Client: What is the target, and where is the site?

Consultant: It is NAD(P)H-dependent oxidoreductase subunit E, possibly just one domain of it. The site is mostly helices and loops, with a strand alongside. Every structure and binding change we discuss comes from computation, and none is an experimental observation.

Client: The target sequence is: MTPERERRGAQLVAKYPNAQSALIPFLQACQEEDGYVSGDAIRDAAELTGITPAEVESIASFYSLLFKEPVGKHVIQVCRTLSCMLRGADELRDHARMRLGLANGETSADGRFTYEEVECLAACDRAPCLQHNLEFHYDVTPEDFDRQLERWRAEEPAVTMPAE

The starting minibinder, our first parent sequence, is: SRRAMMARKSGAFLERLKRQYRLSQRRLDRYIGEGFDQFAKDVPKDASDAEAVDLFRFQVFRAFLPDYLAELARRNQ

Here is the predicted structure of the unmutated complex.
Amino acid sequence: MTPERERRGAQLVAKYPNAQSALIPFLQACQEEDGYVSGDAIRDAAELTGITPAEVESIASFYSLLFKEPVGKHVIQVCRTLSCMLRGADELRDHARMRLGLANGETSADGRFTYEEVECLAACDRAPCLQHNLEFHYDVTPEDFDRQLERWRAEEPAVTMPAE
Amino acid sequence: SRRAMMARKSGAFLERLKRQYRLSQRRLDRYIGEGFDQFAKDVPKDASDAEAVDLFRFQVFRAFLPDYLAELARRNQ
Repeated sequence: MTPERERRGAQLVAKYPNAQSALIPFLQACQEEDGYVSGDAIRDAAELTGITPAEVESIASFYSLLFKEPVGKHVIQVCRTLSCMLRGADELRDHARMRLGLANGETSADGRFTYEEVECLAACDRAPCLQHNLEFHYDVTPEDFDRQLERWRAEEPAVTMPAE
Repeated sequence: SRRAMMARKSGAFLERLKRQYRLSQRRLDRYIGEGFDQFAKDVPKDASDAEAVDLFRFQVFRAFLPDYLAELARRNQ
């Protein structure tokens, strides 16, 4: 654990009567530093809180905003439920794959975009839908997607991991 | 009640927990109760509403997790 992370961890632990309550805030801080929750972050969190690494791993895997692999600045998720496919979600999926150059689960070479195909619990009556960084977009046409993509591409590039 | 309010604000989280781990409503209600009891001991006096909700959700998950890990251990023996 780095001295800076140790200092951040101590500050978070001091906020609570029980060090275990600092777990999620600490993992979020680690993610801000590293761009994802690494194996080192899991071990550091376990040391800080006294929660076992297995429990920390299970908790990190459950939280949708804790990413265990590097992800792009723009996380784009399209619905693939059967109900959505009946309303044209397959057209949106195919269009998104083409425009991004990504298959399900891939991140662009420049590190800016991560594409996923997901089950949508409550938006199938509003299909085709997509989610951008947890913001829902409904009734998305390929034209709507292209408009949003151009806006996202005009933003500054995400910081990429250095080449080794 | 504060417990009922925390549960209402956490509806999506609790439903995801129930669905992902196939919990009965009776089991989920037990973890909510246990999680709230621990949350009430641990919440800082000056916690924001968002911090309180996050802590409540964490404590519910912590109440659930030991049972799940014990079940996994039994299946692997």

What's the binding verdict on the binder mutations F13W and F58R?

Consultant: Unfavorable: much weaker predicted binding. In the parent sequence, F13 in helix 1 lies against target F62 and Y63, while F58 in helix 3 nestles among target Q20, S21, L23 and I24. The candidate cannot be placed reliably, so its contacts are unknown. A charge may suit that partly greasy patch poorly, though the bulkier tryptophan could also be responsible.

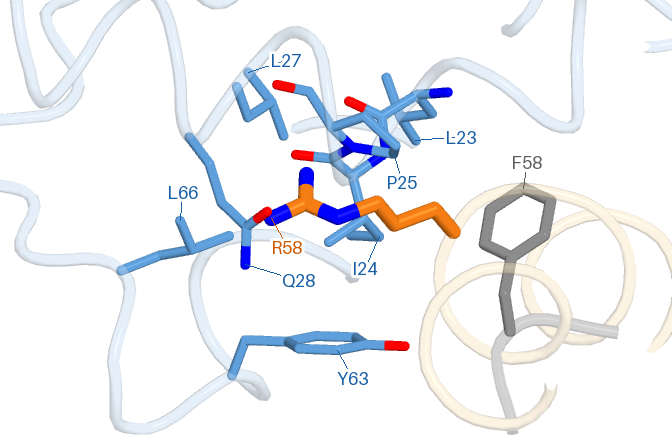
F58R, with the candidate overlaid on the earlier pose near target L23, I24 and Y63; the old side chain is gray, the new one orange and target residues blue. Throughout, dashed lines are the polar contacts of just the one model drawn; the text counts only contacts that most of the models share.

Client: True or false: L17V, Q20F, D42T and R62K together would boost affinity.

Consultant: False; predicted affinity falls sharply. Binder L17 and Q20 normally touch target F62, and D42 in helix 2 hydrogen-bonds to target S21. Binder R62 in helix 3 hydrogen-bonds to target Q20 and rests on I51. The shorter valine and lysine might not reach their partners, but no dependable pose emerges to check that.

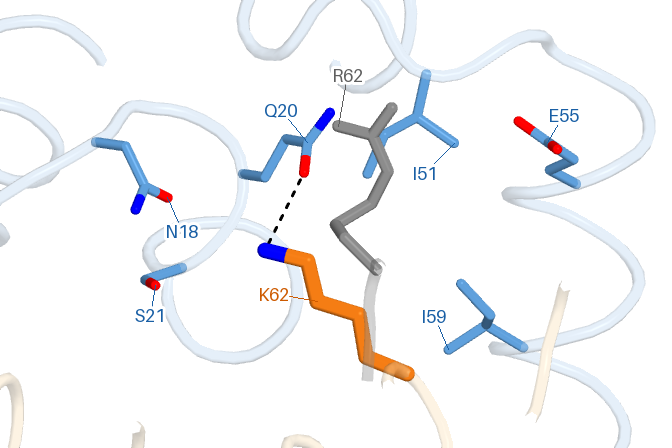
R62K, shown with target Q20, I51 and E55.

Client: Does the candidate with A12R and D54Q hold on to the target more tightly?

Consultant: Seemingly yes; its predicted grip improves, and it becomes the parent sequence. Neither original residue keeps a lasting contact. Now R12 reaches from helix 1 to target A122 and F136, and Q54 in helix 3 lies against target I24. Longer side chains plausibly widen the interface, and neutral glutamine should tolerate a hydrophobic neighbor better than aspartate does.

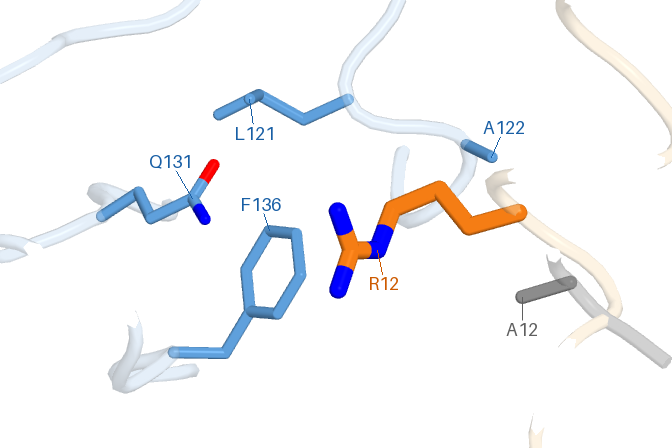
A12R, shown with target L121, A122 and F136.

Client: I wonder whether D42N with Q59Y makes this a weaker binder.

Consultant: Not weaker; stronger, in fact, by prediction, so both mutations carry forward. N42 gives up the aspartate's hydrogen bond to target S21 and only skims Y16, P17, N18 and S21. In helix 3, Y59 hydrogen-bonds to that serine, which Q59 only grazes in the parent sequence. A backbone hydrogen bond also appears between binder F58 and target Y63. Tyrosine's reach may help, though the two mutations share the result.

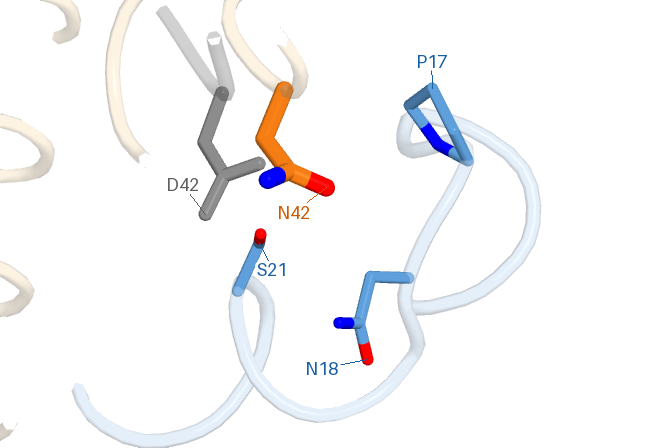
D42N, shown with target P17, N18 and S21.

Client: Is the candidate with R16F and F61Y expected to keep, gain or lose binding?

Consultant: Likely to lose a great deal. Binder R16 in helix 1 both leans on target F62 and hydrogen-bonds to its backbone; phenylalanine keeps the touch but cannot make the bond. In helix 3, Y61 still meets target I59 and F62 and now hydrogen-bonds to S58. However, binder Q20 loses target F62, and binder L65 loses target I59. I infer that the new bond does not repay these losses.

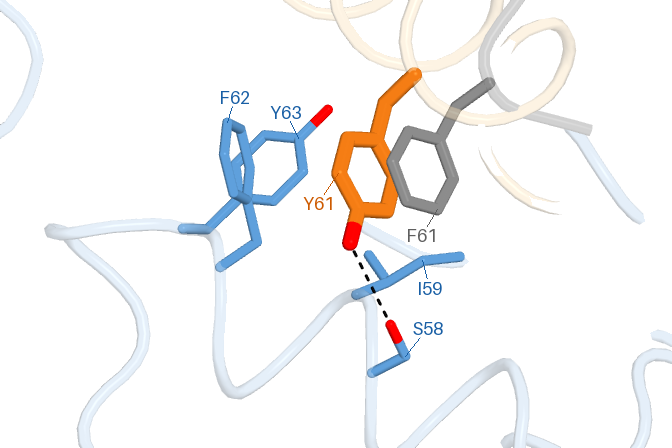
F61Y, shown with target S58, I59 and F62.

Client: Following R12H, R16Y, F58W and L69Y, how does the binder compare with the parent sequence?

Consultant: It is predicted to bind far worse, with no trustworthy placement. The mutations disturb R12 on target F136, R16 on target F62, F58 against target Q20, L23 and I51, and L69 in helix 3 on target E55. Tryptophan may be too large for the phenylalanine's space, but the loss of R16 is another suspect.

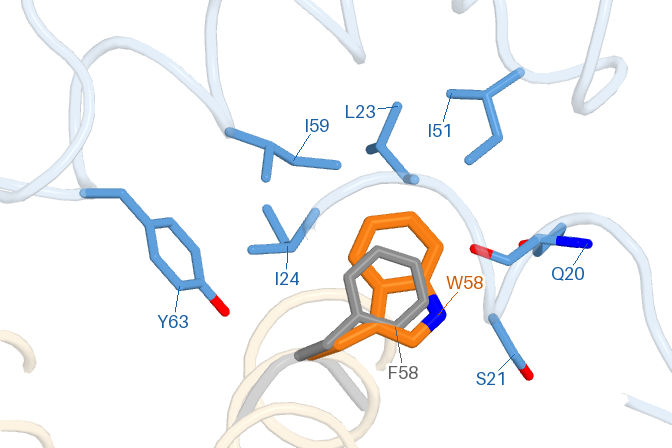
F58W, with the candidate overlaid on the earlier pose near target Q20, L23 and I51.

Client: What's the verdict on L17Q with F58H?

Consultant: Unfavorable: modelled binding is much weaker, and the pose is uncertain. Both mutations put polar groups where the parent sequence has hydrophobic ones, L17 against target F62 and F58 against target L23 and I51. Burying polar atoms without partners is costly, which could explain the drop.

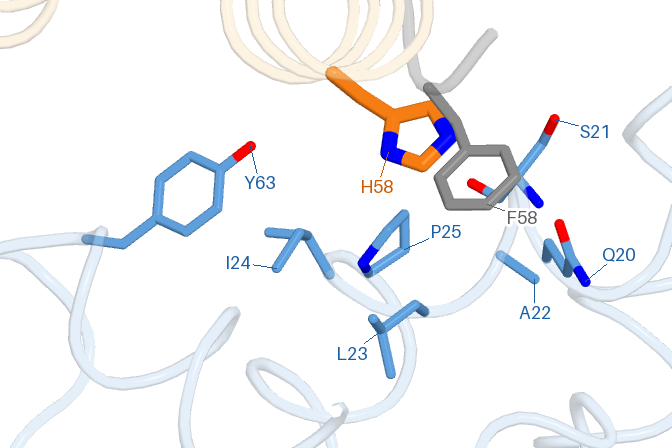
F58H, shown with target Q20, L23, I24 and Y63.

Client: True or false: R16I with L17D would raise affinity.

Consultant: False; computed affinity drops steeply, and the binder shifts. I16 touches target F62 without arginine's backbone bond. D17 leaves F62 for target Y63 and L65, hydrogen-bonding to S64 and the backbone of S64 and L65. Binder K18, R19 and N42 gain contacts with target L121, F62 and N18, respectively. Yet binder F13 loses target F62 and Y63, and binder Q20 loses F62 too. The new contacts apparently cannot replace the original packing around those rings.

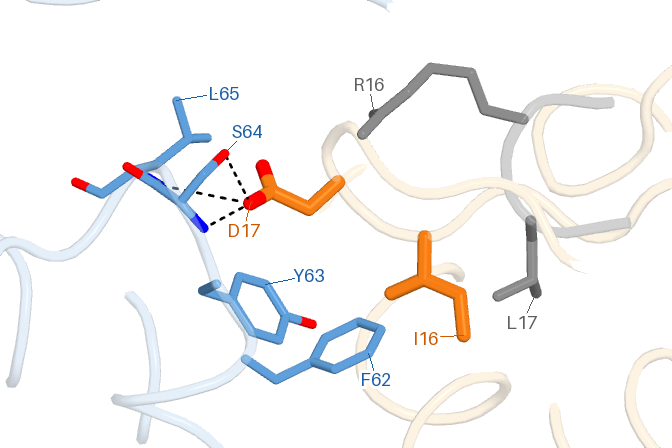
L17D and R16I, with the old binder overlaid on the new pose near target F62, Y63, S64 and L65.

Client: Does the candidate with Y59D and L69I grip more tightly?

Consultant: Seemingly not; its predicted grip loosens. I69 touches target E55 just as leucine does, whereas D59 loses tyrosine's hydrogen bond to target S21 and finds no regular partner. That points to position 59, where aspartate is probably too short, although the mutations come as a pair.

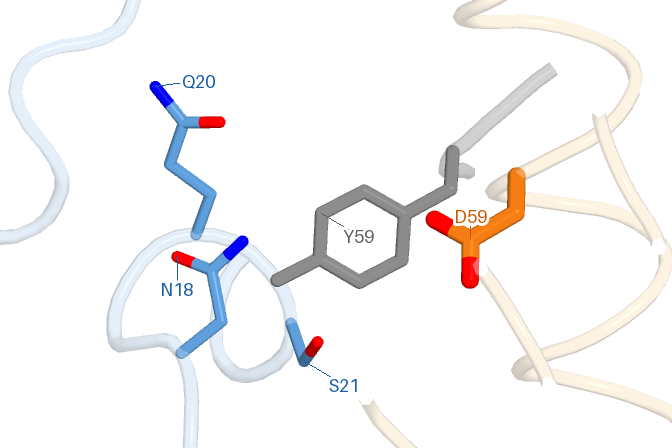
Y59D, shown with target N18, Q20 and S21.

Client: Do G11R, D49E, R62Y and L69N together make it a weaker binder?

Consultant: Not weaker; it is predicted to be stronger, and becomes the parent sequence. Binder Y62 trades arginine's hydrogen bond to target Q20 and salt bridge with E55 for packing against Q20, while keeping I51. R11 in helix 1 newly brushes target A122, N69 retains only a faint touch on target E55, and position 49 in helix 3 stays off the interface. Elsewhere, binder R16 gains target L121, and N42 and Y59 both hydrogen-bond to target N18. The ring may seat the binder better, but no mutation can be credited alone.

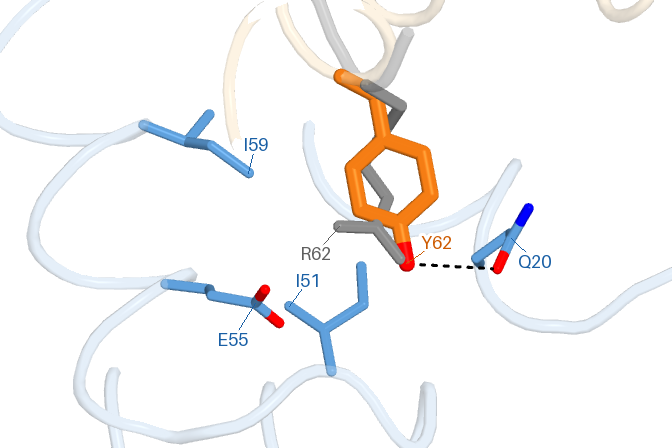
R62Y, shown with target Q20, I51 and E55.

Client: Should E15R with Q38K keep, gain or lose binding?

Consultant: Likely to keep it, so the parent sequence stays. In helix 1, R15 loses glutamate's glancing contact with target A122, and position 38 in helix 2 has no persistent partner either way. Binder Y59 moves its packing from target Q20 to S21, and R16 slips off target L121. The mutated positions seem too peripheral for their charge to matter much.

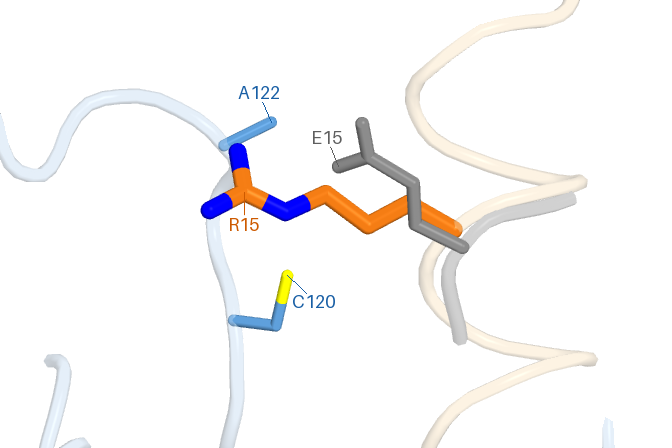
E15R, shown with target C120 and A122.

Client: Following R12A and E49D, how does it compare with the parent sequence?

Consultant: It is predicted to bind comparably, and the parent sequence is retained. Binder R12 lies against target F136 and Y138 and hydrogen-bonds to Y138, while alanine merely grazes target C120. Position 49 remains out of contact. So those arginine contacts look dispensable here, which hints that D54Q matters more in the earlier pairing with A12R.

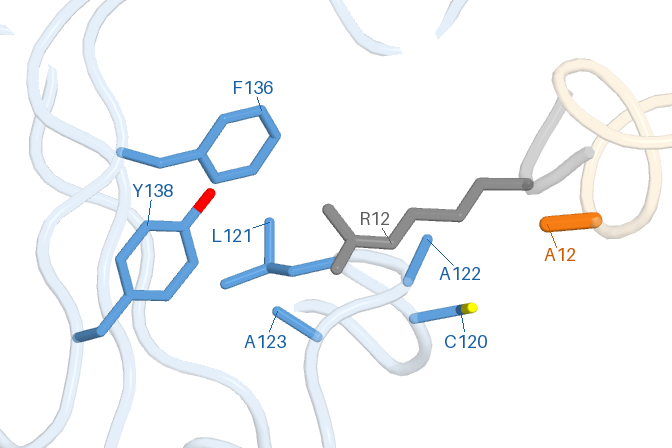
R12A, shown with target C120, F136 and Y138.

Client: What's the verdict on R11M, R12V, P44Y and F58G?

Consultant: Unfavorable: far weaker predicted binding, without a credible pose. R11 hardly reaches target A122, and R12 seems able to spare target F136 and Y138. Suspicion therefore falls on loop residue P44, which rests on target Y16, and on F58. Glycine removes the ring lying against target Q20, L23, I24 and I51, and can also destabilize a helix.

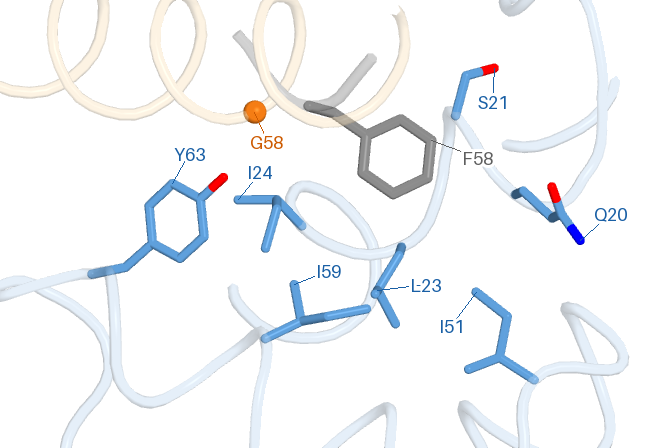
F58G, shown with target Q20, L23, I24 and I51.

Client: True or false: R16W with F58V would increase affinity.

Consultant: False; expected affinity falls heavily, and the placement is unresolved. Tryptophan probably cannot reproduce R16's bond to the backbone of target F62, or its fit against F62 and L121. Valine is hydrophobic, but likely too small to span target Q20, L23, I24 and I51 as F58 does.

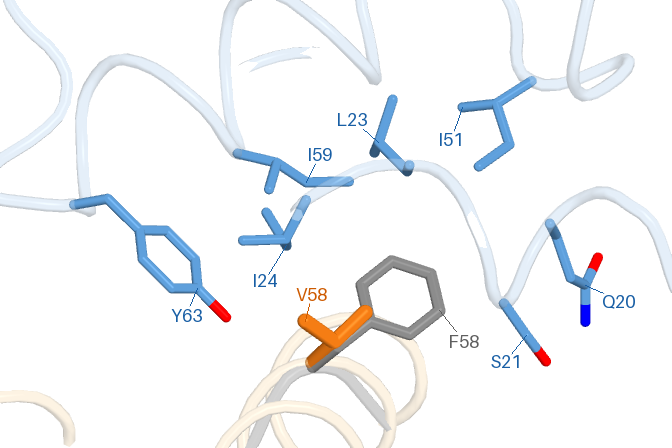
F58V, with the candidate overlaid on the earlier pose near target Q20, L23, I24 and I51.

Client: Does the candidate with L65I and Y68W hold on more tightly?

Consultant: Seemingly not; its predicted grip stays similar, so neither mutation is kept. In helix 3, I65 meets target E55 and I59 as leucine does, and neither ring at position 68 settles on the target. Binder R16 loses target L121, apparently at little cost. Similar size and hydrophobicity seem sufficient at position 65.

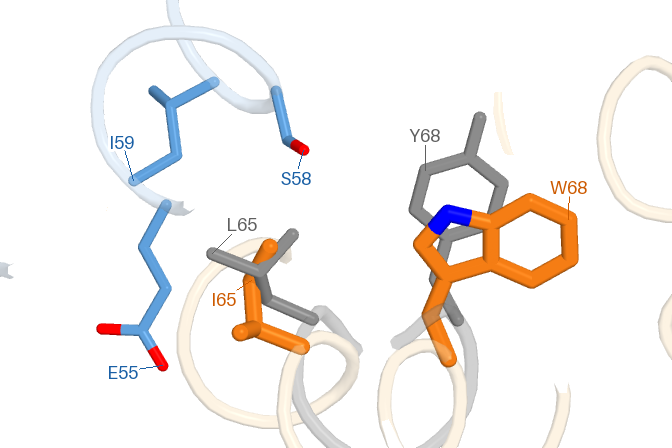
L65I and Y68W, shown with target E55, S58 and I59.

Client: Which design is best overall?

Consultant: The one carrying G11R, A12R, D42N, D49E, D54Q, Q59Y, R62Y and L69N. It is predicted to bind far better than the start, with a confidently modelled interface. Its sequence is: SRRAMMARKSRRFLERLKRQYRLSQRRLDRYIGEGFDQFAKNVPKDASEAEAVQLFRFYVFYAFLPDYNAELARRNQ

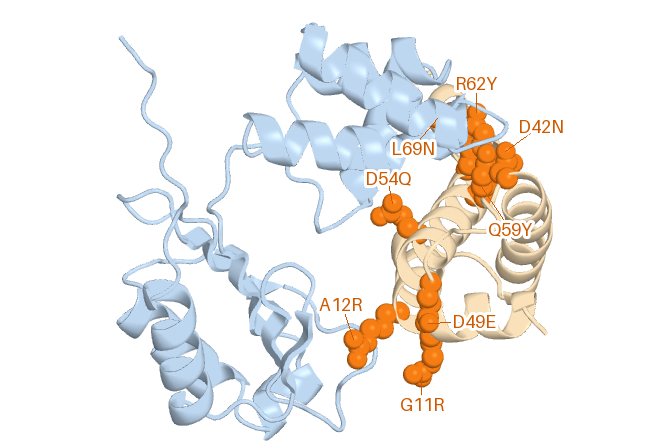
The whole final complex, with the target pale blue, the binder pale orange and side chains that differ from the start as orange spheres.

Client: What does this target want from a binder?

Consultant: The predictions favor enclosing target F62 with hydrophobic binder residues F13, L17 and F61, alongside Q20 and Y21, with R16 bonding to its backbone. They also favor phenylalanine at binder position 58, against target Q20, L23, I24 and I51. Every candidate replacing R16, L17 or F58 fares far worse, though always with other mutations present.

Around that core, they favor neutral polar side chains: binder N42 and Y59 bonding to target N18 and S21, and Q54 lying on target I24 and bonding to Q28. Binder Y62 offers a ring to target Q20 and I51, E51 forms a salt bridge with target K15, and leucine or isoleucine at position 65 covers target I59. Binder positions 12, 15, 38, 49 and 68 look more forgiving. The predictions argue against shrinking, enlarging or polarizing F58, putting a ring at 16 or a polar group at 17, and shortening Y59 to aspartate.